The target was a DUF1488 domain-containing protein from Paraburkholderia, and the sequence used may represent one domain of it. Its binding site took in strands, a helix face and neighboring loops, with both nonpolar and charged side chains on offer. The binder was a nanobody (VHH).

Target sequence: MDITFPPSVPQYDAQCYTLVFPVCVDGKRIECGITAEALEDHFGARSVRETDLVEAFDEHRHAIEDTAVTLIRATRGAPVLLHSGVFRVYGS

Starting nanobody: QLQLVESGGGLVQAGGSLRLSCTASGSAYSMGWFRQGPGKEREFVAYIWIESGITYYADSVKGRFTISRDNAKNTLYLQMNSLKSEDTAVYYCAALDSDGGLSPVWGKGTRVTVSS

Predicted structure:
């Protein structure tokens, strides 16, 4: 399973408090998301304002994308949603 | 701990319809249906982001299968129409919970057999 991330600015969906970003899985473009809560809890977003969320995403893009890869593989190529619980570490 | 219970599988004639249900014991952010046919790897069928309602389908089922959710019953559905023999598989419900980390929660599966 080949997973790549096109360079892009994530798109904010204010109705659902979610940043949406593209990913290519075996050459097929799908959408993935990360919640504002996850960005606040784990990646230093100052608020749920779009600019703060995008800045946090960009500063931690590599880590967020690595987590997306792991979950896309675990779900066999589903369009995953990265909520705060995805980034918690059991037993730490 | 989130638990998923599938139901609705069975034997059906080609061209027929069947509706699968998956009842969750708690909240999830996204849920989906997967299947594993005889001698095949488990494959994605349909997925939904719960809050937004955005749905995704594998190409092989597009136009024939519909994923939906009843929020009041905490139940995910897969309506399967125009069934073909290649749809024969064990169908699994999967979900991410808010505290599940990087591992999806899987149901035990429900068997669907499509006969000609």
């Amino acid at each position: 399973m080949d997973i790549t991330f096109p360079p892009s600015v994530p798109q904010y969906d204010a109705q659902c408090y979610t940043l949406v970003f593209p990913v290519c899985v075996d050459g097929k473009r799908i959408e993935c998301g990360i919640t504002a809560e996850a960005l606040e809890d784990h990646f230093g977003a100052r608020s749920v304002r779009e600019t703060d969320l995008v800045e946090a995403f960009d500063e931690h893009r590599h880590a967020i994308e690595d987590t997306a890869v792991t979950l896309i593989r675990a779900t066999r190529g589903a369009p995953v949603l990265l909520h705060s619980g995805v980034f918690r570490v059991y037993g730490s | 701990q989130l638990q998923l219970v599938e139901s609705g599988g069975g034997l059906v004639q080609a061209g027929g319809s069947l509706r699968l249900s998956c009842t969750a014991s708690g909240s999830a952010y996204s849920m989906g249906w997967f299947r594993q046919g005889p001698g095949k790897e488990r494959e994605f069928v349909a997925y939904i982001w719960i809050e937004s309602g955005i749905t995704y389908y594998a190409d092989s089922v597009k136009g024939r299968f519909t994923i939906s959710r009843d929020n009041a019953k905490n139940t995910l559905y897969l309506q399967m129409n125009s069934l073909k023999s290649e749809d024969t598989a064990v169908y699994y419900c999967a979900a991410l919970d808010s505290d599940g980390g990087l591992s999806p929660v899987w149901g035990k599966g429900t068997r669907v057999t499509v006969s000609s």

All structures and binding outcomes described here were computed, and none was measured. Residues are numbered sequentially along each chain, not by an antibody scheme. Each step made one or more replacements in the working design, meaning the best variant up to that point, and was judged against it.

Step 1 was Y47H, at a binder tyrosine that rested against Ala78 and Pro79 in a target loop. The predicted affinity trailed that of the starting design, which was kept. The variant could not be placed reliably on the target, so its contacts were unknown. Histidine's smaller, more polar ring probably covered this nonpolar patch less well.

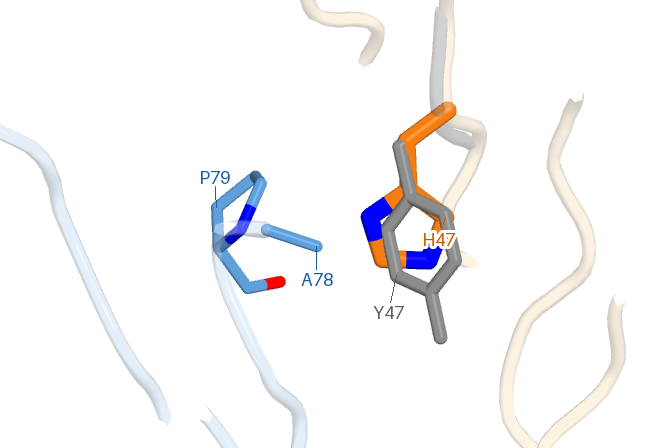
Y47H laid onto the earlier pose, with the old side chain in gray, the new one in orange and target Ala78 and Pro79 in blue. Only one of the repeated predictions is pictured each time, with dashes for its possible hydrogen bonds; the description keeps to bonds found in a majority of the models.

Step 2, Y47K, exchanged the same tyrosine over target Ala78 and Pro79 for lysine. This variant was expected to bind far more weakly than the working design and was dropped. No dependable pose emerged, but a flexible, charged chain was plausibly a poor substitute for a flat ring lying against proline.

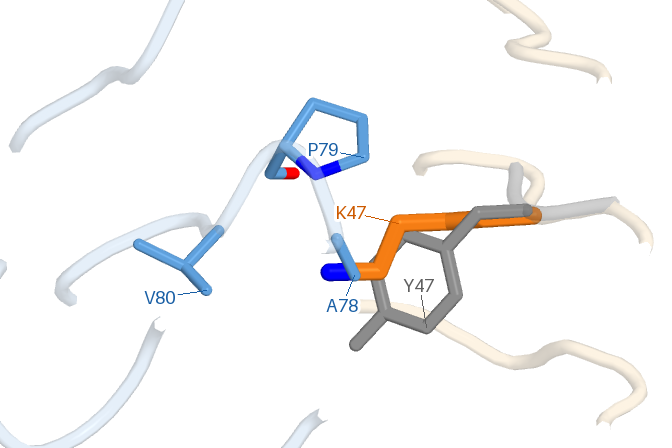
Y47K superimposed on the earlier pose, beside target Ala78, Pro79 and Val80.

Step 3 was W49S. The binder's tryptophan lay against target Cys32, Gly33, Val80 and Leu81 and hydrogen-bonded to the backbone of Pro79. The prediction classed the replacement as strongly affinity-reducing, so the tryptophan stayed. The variant's placement was uncertain, though serine was presumably too small either to fill the space between strand and loop or to reach that backbone.

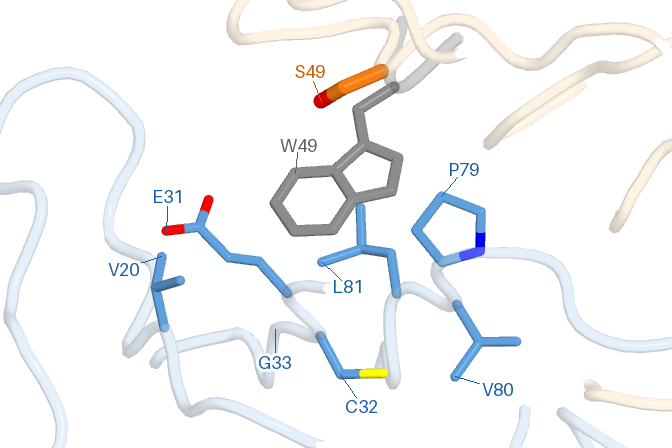
W49S laid onto the earlier pose, among target Val20, Glu31 to Gly33 and Pro79 to Leu81.

Step 4, I54R, changed an isoleucine that had no persistent contact with the target. It was computed to be highly favorable for binding and entered the working design. Arg54 formed salt bridges with target Asp13 and Glu31, while the binder's Tyr56 gained a hydrogen bond and packing with Glu31. The long, positive side chain apparently reached an acidic patch that isoleucine could not use, and may have helped position Glu31 for the tyrosine.

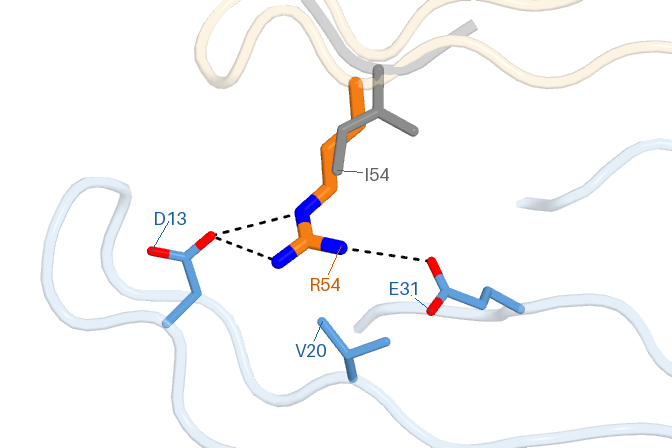
I54R with target Asp13, Val20 and Glu31.

Step 5 was S103E, at a serine with no lasting target contact. Judged against the working design, the modelled hold was neither firmer nor looser, and serine was retained. Glutamate found no steady partner either, which probably explained why the added charge mattered so little.

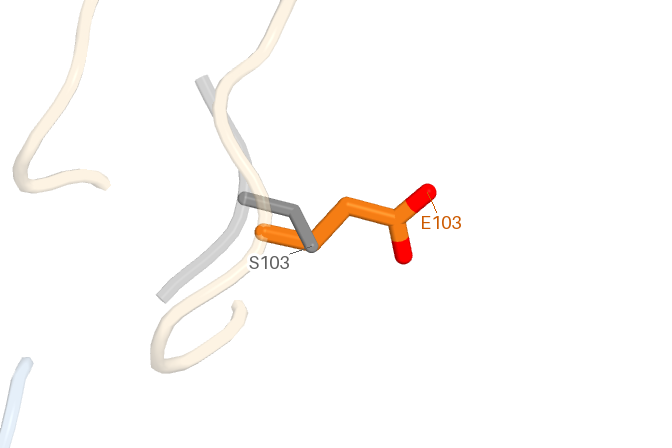
S103E, with no target residue near enough to be drawn.

Step 6, Y56G, removed the binder side chain that hydrogen-bonded to target Glu31 and leaned on Glu31 and Pro79. Predicted binding was much lower, and the variant was set aside. Gly56 made no stable contact. The binder's Glu41 lost its salt bridge to target Arg76, and Trp49 lost its contact with target Cys32 and its bond to the Pro79 backbone. New contacts from binder Tyr29 to target Leu81 and from Trp49 to target Thr18 did not compensate, suggesting that Tyr56 helped seat the wider interface.

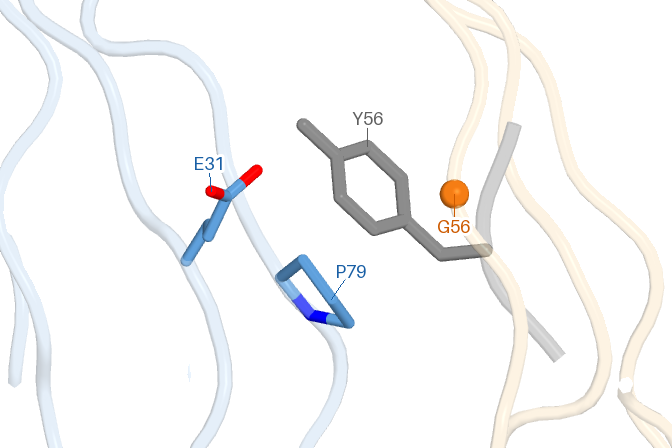
Y56G with target Glu31 and Pro79.

Step 7 combined S52L and Y56M. The serine touched target Cys16, and the tyrosine engaged target Glu31 and Pro79. The pair's computed affinity fell far short of the working design's, so neither was kept. Leu52 reached target Cys16 and Thr18, while Met56 held on to Pro79 but not Glu31, and the bridge from binder Glu41 to target Arg76 disappeared. Losing the Glu31 interactions was a likely contributor, although the two effects could not be separated.

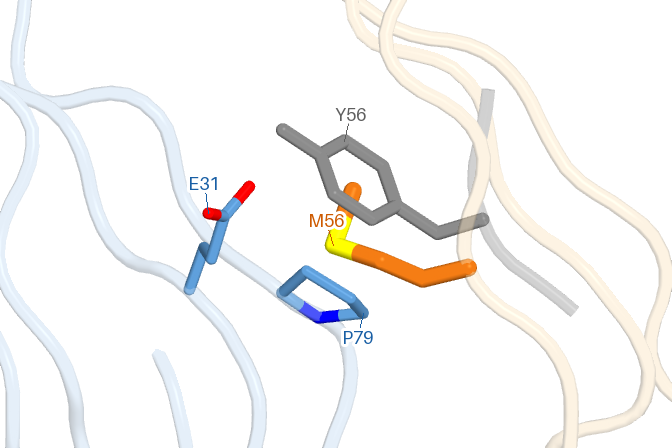
Y56M with target Glu31 and Pro79.

Step 8 paired S52G, at the serine against target Cys16, with R54S, at the arginine bridging target Asp13 and Glu31. The variant was predicted to bind far more weakly and was discarded. Gly52 only grazed Cys16 and Ser54 had no steady partner, though binder Tyr29 picked up target Leu81. The missing salt bridges were the likeliest cause, but the glycine may have added to the cost.

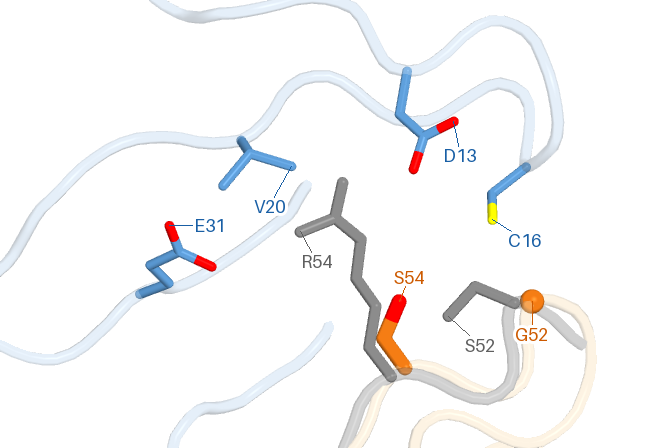
S52G and R54S with target Asp13, Cys16, Val20 and Glu31.

Step 9, Y56T, returned to the tyrosine spanning target Glu31 and Pro79. It was classed as affinity-reducing in the prediction, and the working design stood. Thr56 still touched Pro79 but lost both the packing and the hydrogen bond with Glu31. Its hydroxyl probably sat too close to the binder's backbone to reach that far.

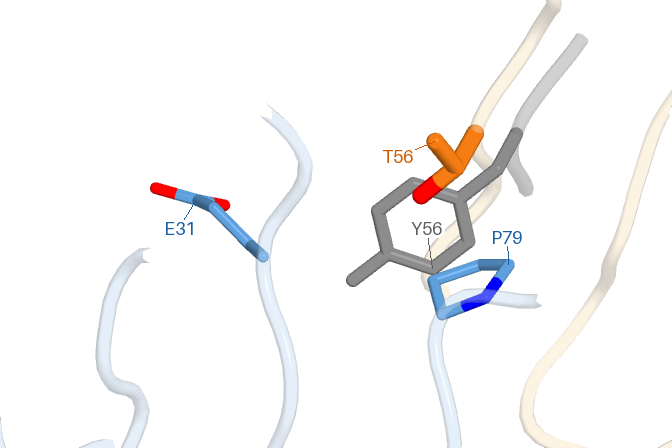
Y56T with target Glu31 and Pro79.

Step 10 was G100Y, at a glycine that just brushed target His83, Gly85 and Val86. The replacement was modelled as roughly neutral for binding and was not adopted. Tyr100 made no consistent contact, so its bulk apparently went unused. The bridge from binder Glu41 to target Arg76 was lost here too, suggesting that it was not essential.

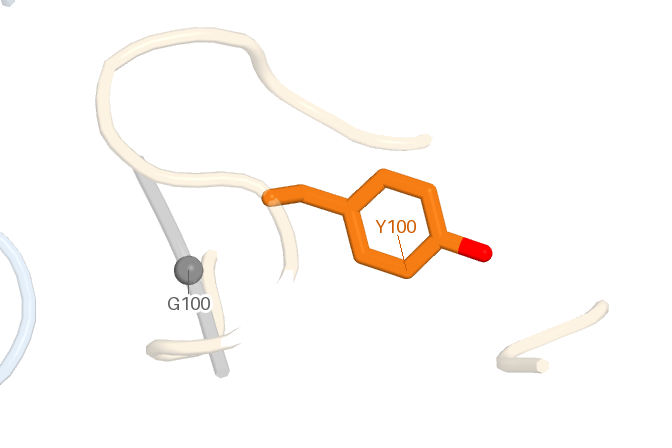
G100Y with the old binder laid onto the new pose and no target residue close enough to show.

Step 11, Y47R, put arginine in place of the tyrosine covering target Ala78 and Pro79. Compared with the working design, the predicted hold was far looser, and Tyr47 remained. There was no trustworthy pose from which to read contacts. Together with the histidine and lysine variants, the result suggested that this patch preferred a large neutral ring and tolerated positive charge especially badly.

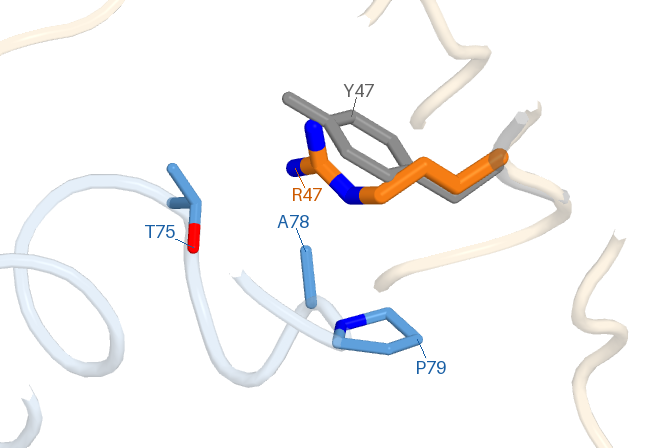
Y47R superimposed on the earlier pose, near target Thr75, Ala78 and Pro79.

Step 12 made D97G and S98D together, at two binder residues that only skimmed target His83. Computed binding was higher, and both joined Arg54 in the working design. The backbone of Gly97 hydrogen-bonded to His83, Asp98 made glancing contact with target Arg88, and binder Leu102 lost its contact with target Tyr90. Glycine may have let the loop approach His83, and aspartate may have been weakly attracted to Arg88, but neither replacement was tested alone.

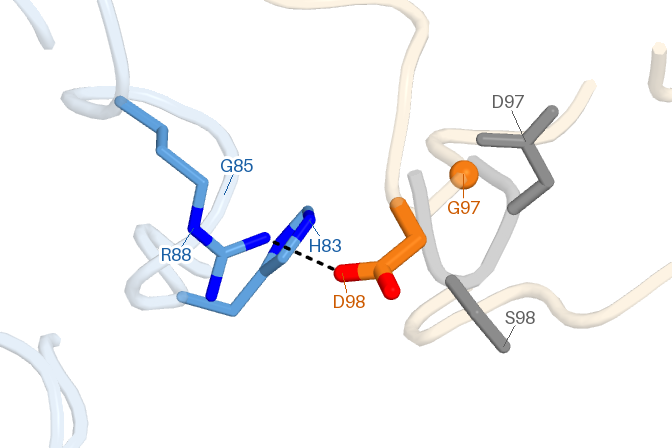
D97G and S98D with target His83, Gly85 and Arg88.

Step 13 was L96P, at a leucine resting on Leu71 of the target helix. Its predicted affinity lagged far behind the working design's, and it was rejected. Pro96 had no stable contact, and binder Gly97 lost its bond to target His83. Binder Phe34 also left target Ala78, while Leu102 traded target Thr70 for Tyr90. Besides removing a nonpolar contact, proline probably distorted the base of the binding loop.

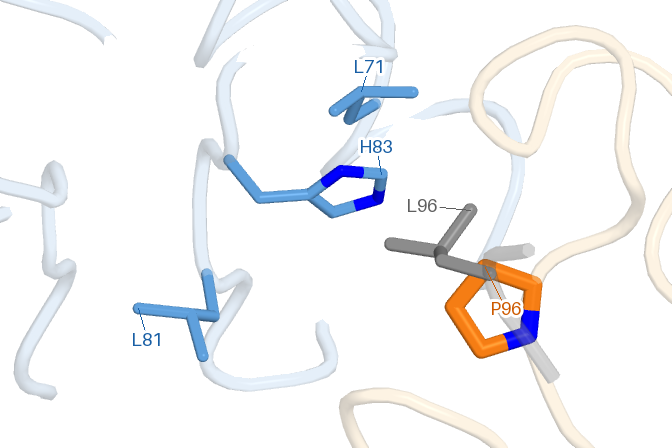
L96P with target Leu71, Leu81 and His83.

Step 14 combined Y29H, at a tyrosine against target His83, with Y56H, at the one engaging target Glu31 and Pro79. Weaker binding was expected than for the working design, so both tyrosines stayed. The histidines preserved the packing at their own positions, but the hydrogen bond to Glu31 was gone and binder Trp49 no longer lay against Pro79. The lost bond was a plausible cause, shared by every replacement of Tyr56, although His29 could also have contributed.

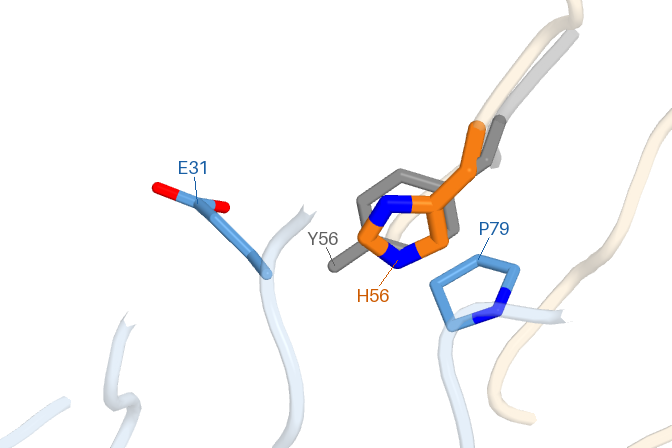
Y56H with target Glu31 and Pro79.

Step 15 joined R54M and G97K. The arginine paired with target Asp13 and Glu31, and the glycine's backbone bonded to target His83. The combination was predicted to be strongly affinity-reducing and was not carried forward. Met54 scarcely reached target Asp13 and Cys16, and Lys97 had no lasting contact. Binder Tyr56 let go of Glu31 and Trp49 lost its packing with target Pro79, while binder Tyr29 and Leu96 gained target Leu81 and Thr75, respectively. Length without charge seemed insufficient at position 54, but the lost His83 bond may have mattered as well.

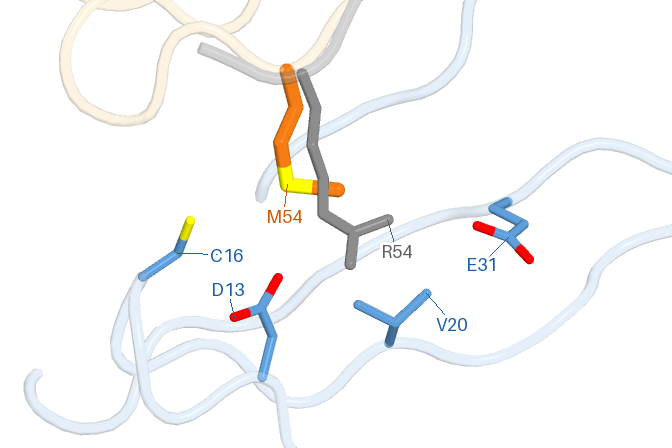
R54M with target Asp13, Cys16, Val20 and Glu31.

Step 16, L96Y, replaced the leucine lying on target Leu71 with tyrosine. It was modelled as highly favorable for binding and became part of the working design. Tyr96 touched both Leu71 and Thr75, a turn apart on the target helix, so the larger ring probably covered that face more fully. The gain came even though binder Lys62 now sat near the similarly charged target Lys28.

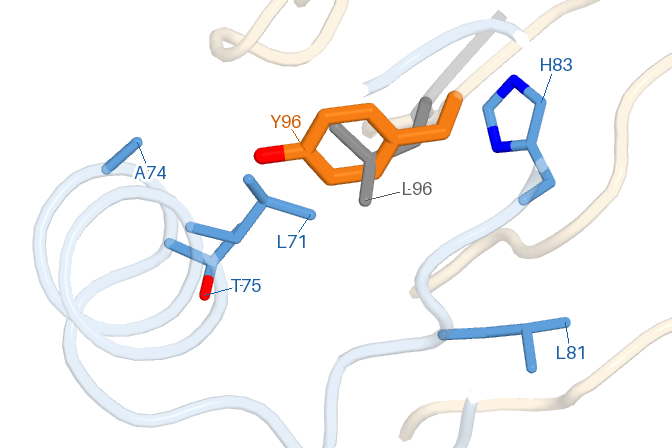
L96Y with target Leu71, Ala74, Thr75, Leu81 and His83.

Step 17 made Y29P and G97A, at residues that met target His83 through packing and a backbone hydrogen bond, respectively. The computed hold was about as firm as the working design's, and neither was adopted. Pro29 and Ala97 preserved those interactions. Binder Tyr96 gained a hydrogen bond to the backbone of target Leu71 and the two lysines separated, while binder Trp49 lost packing with target Glu31 and Pro79. These changes may have offset one another.

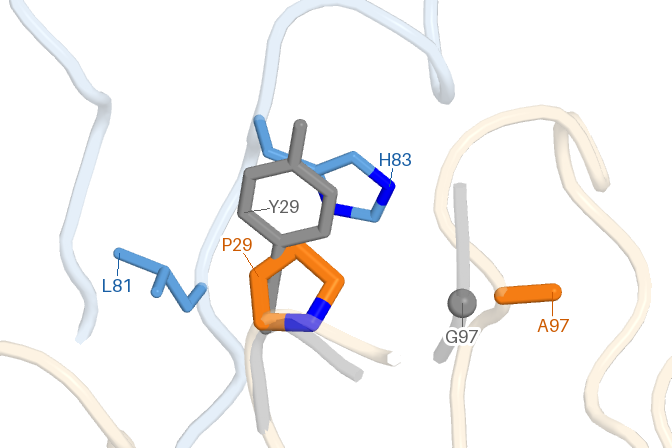
Y29P and G97A with target Leu81 and His83.

The highest-ranked variant was the one from step 16, carrying I54R, L96Y, D97G and S98D. It had a confidently modelled interface and was predicted to bind far better than the starting nanobody.

Its sequence: QLQLVESGGGLVQAGGSLRLSCTASGSAYSMGWFRQGPGKEREFVAYIWIESGRTYYADSVKGRFTISRDNAKNTLYLQMNSLKSEDTAVYYCAAYGDDGGLSPVWGKGTRVTVSS

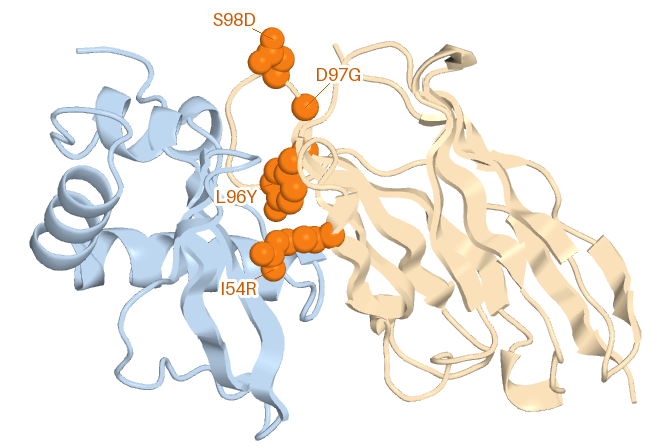
The whole final complex, with the target in pale blue, the binder in pale orange and the side chains changed by I54R, L96Y, D97G and S98D as orange spheres.

Overall, the predictions favored large aromatic side chains over the target's helix and its Ala78 to Leu81 loop. On the binder, that meant Tyr47 against target Ala78 and Pro79, Trp49 between that loop and the neighboring strand, and Tyr96 across target Leu71 and Thr75. At the target's acidic Asp13 and Glu31, they favored a long, positive side chain at binder position 54, supported by a tyrosine at 56 that could both bond to Glu31 and cover Pro79. A small residue at binder position 97, glycine or alanine, was compatible with the backbone bond to target His83, though both were seen only alongside Asp98.

The predictions argued against positive charge or histidine at binder position 47, shrinking Trp49 or Tyr56, giving up the charge at 54, and proline at 96. Added bulk at 100 and negative charge at 103 found no steady partner on the target and brought no predicted benefit.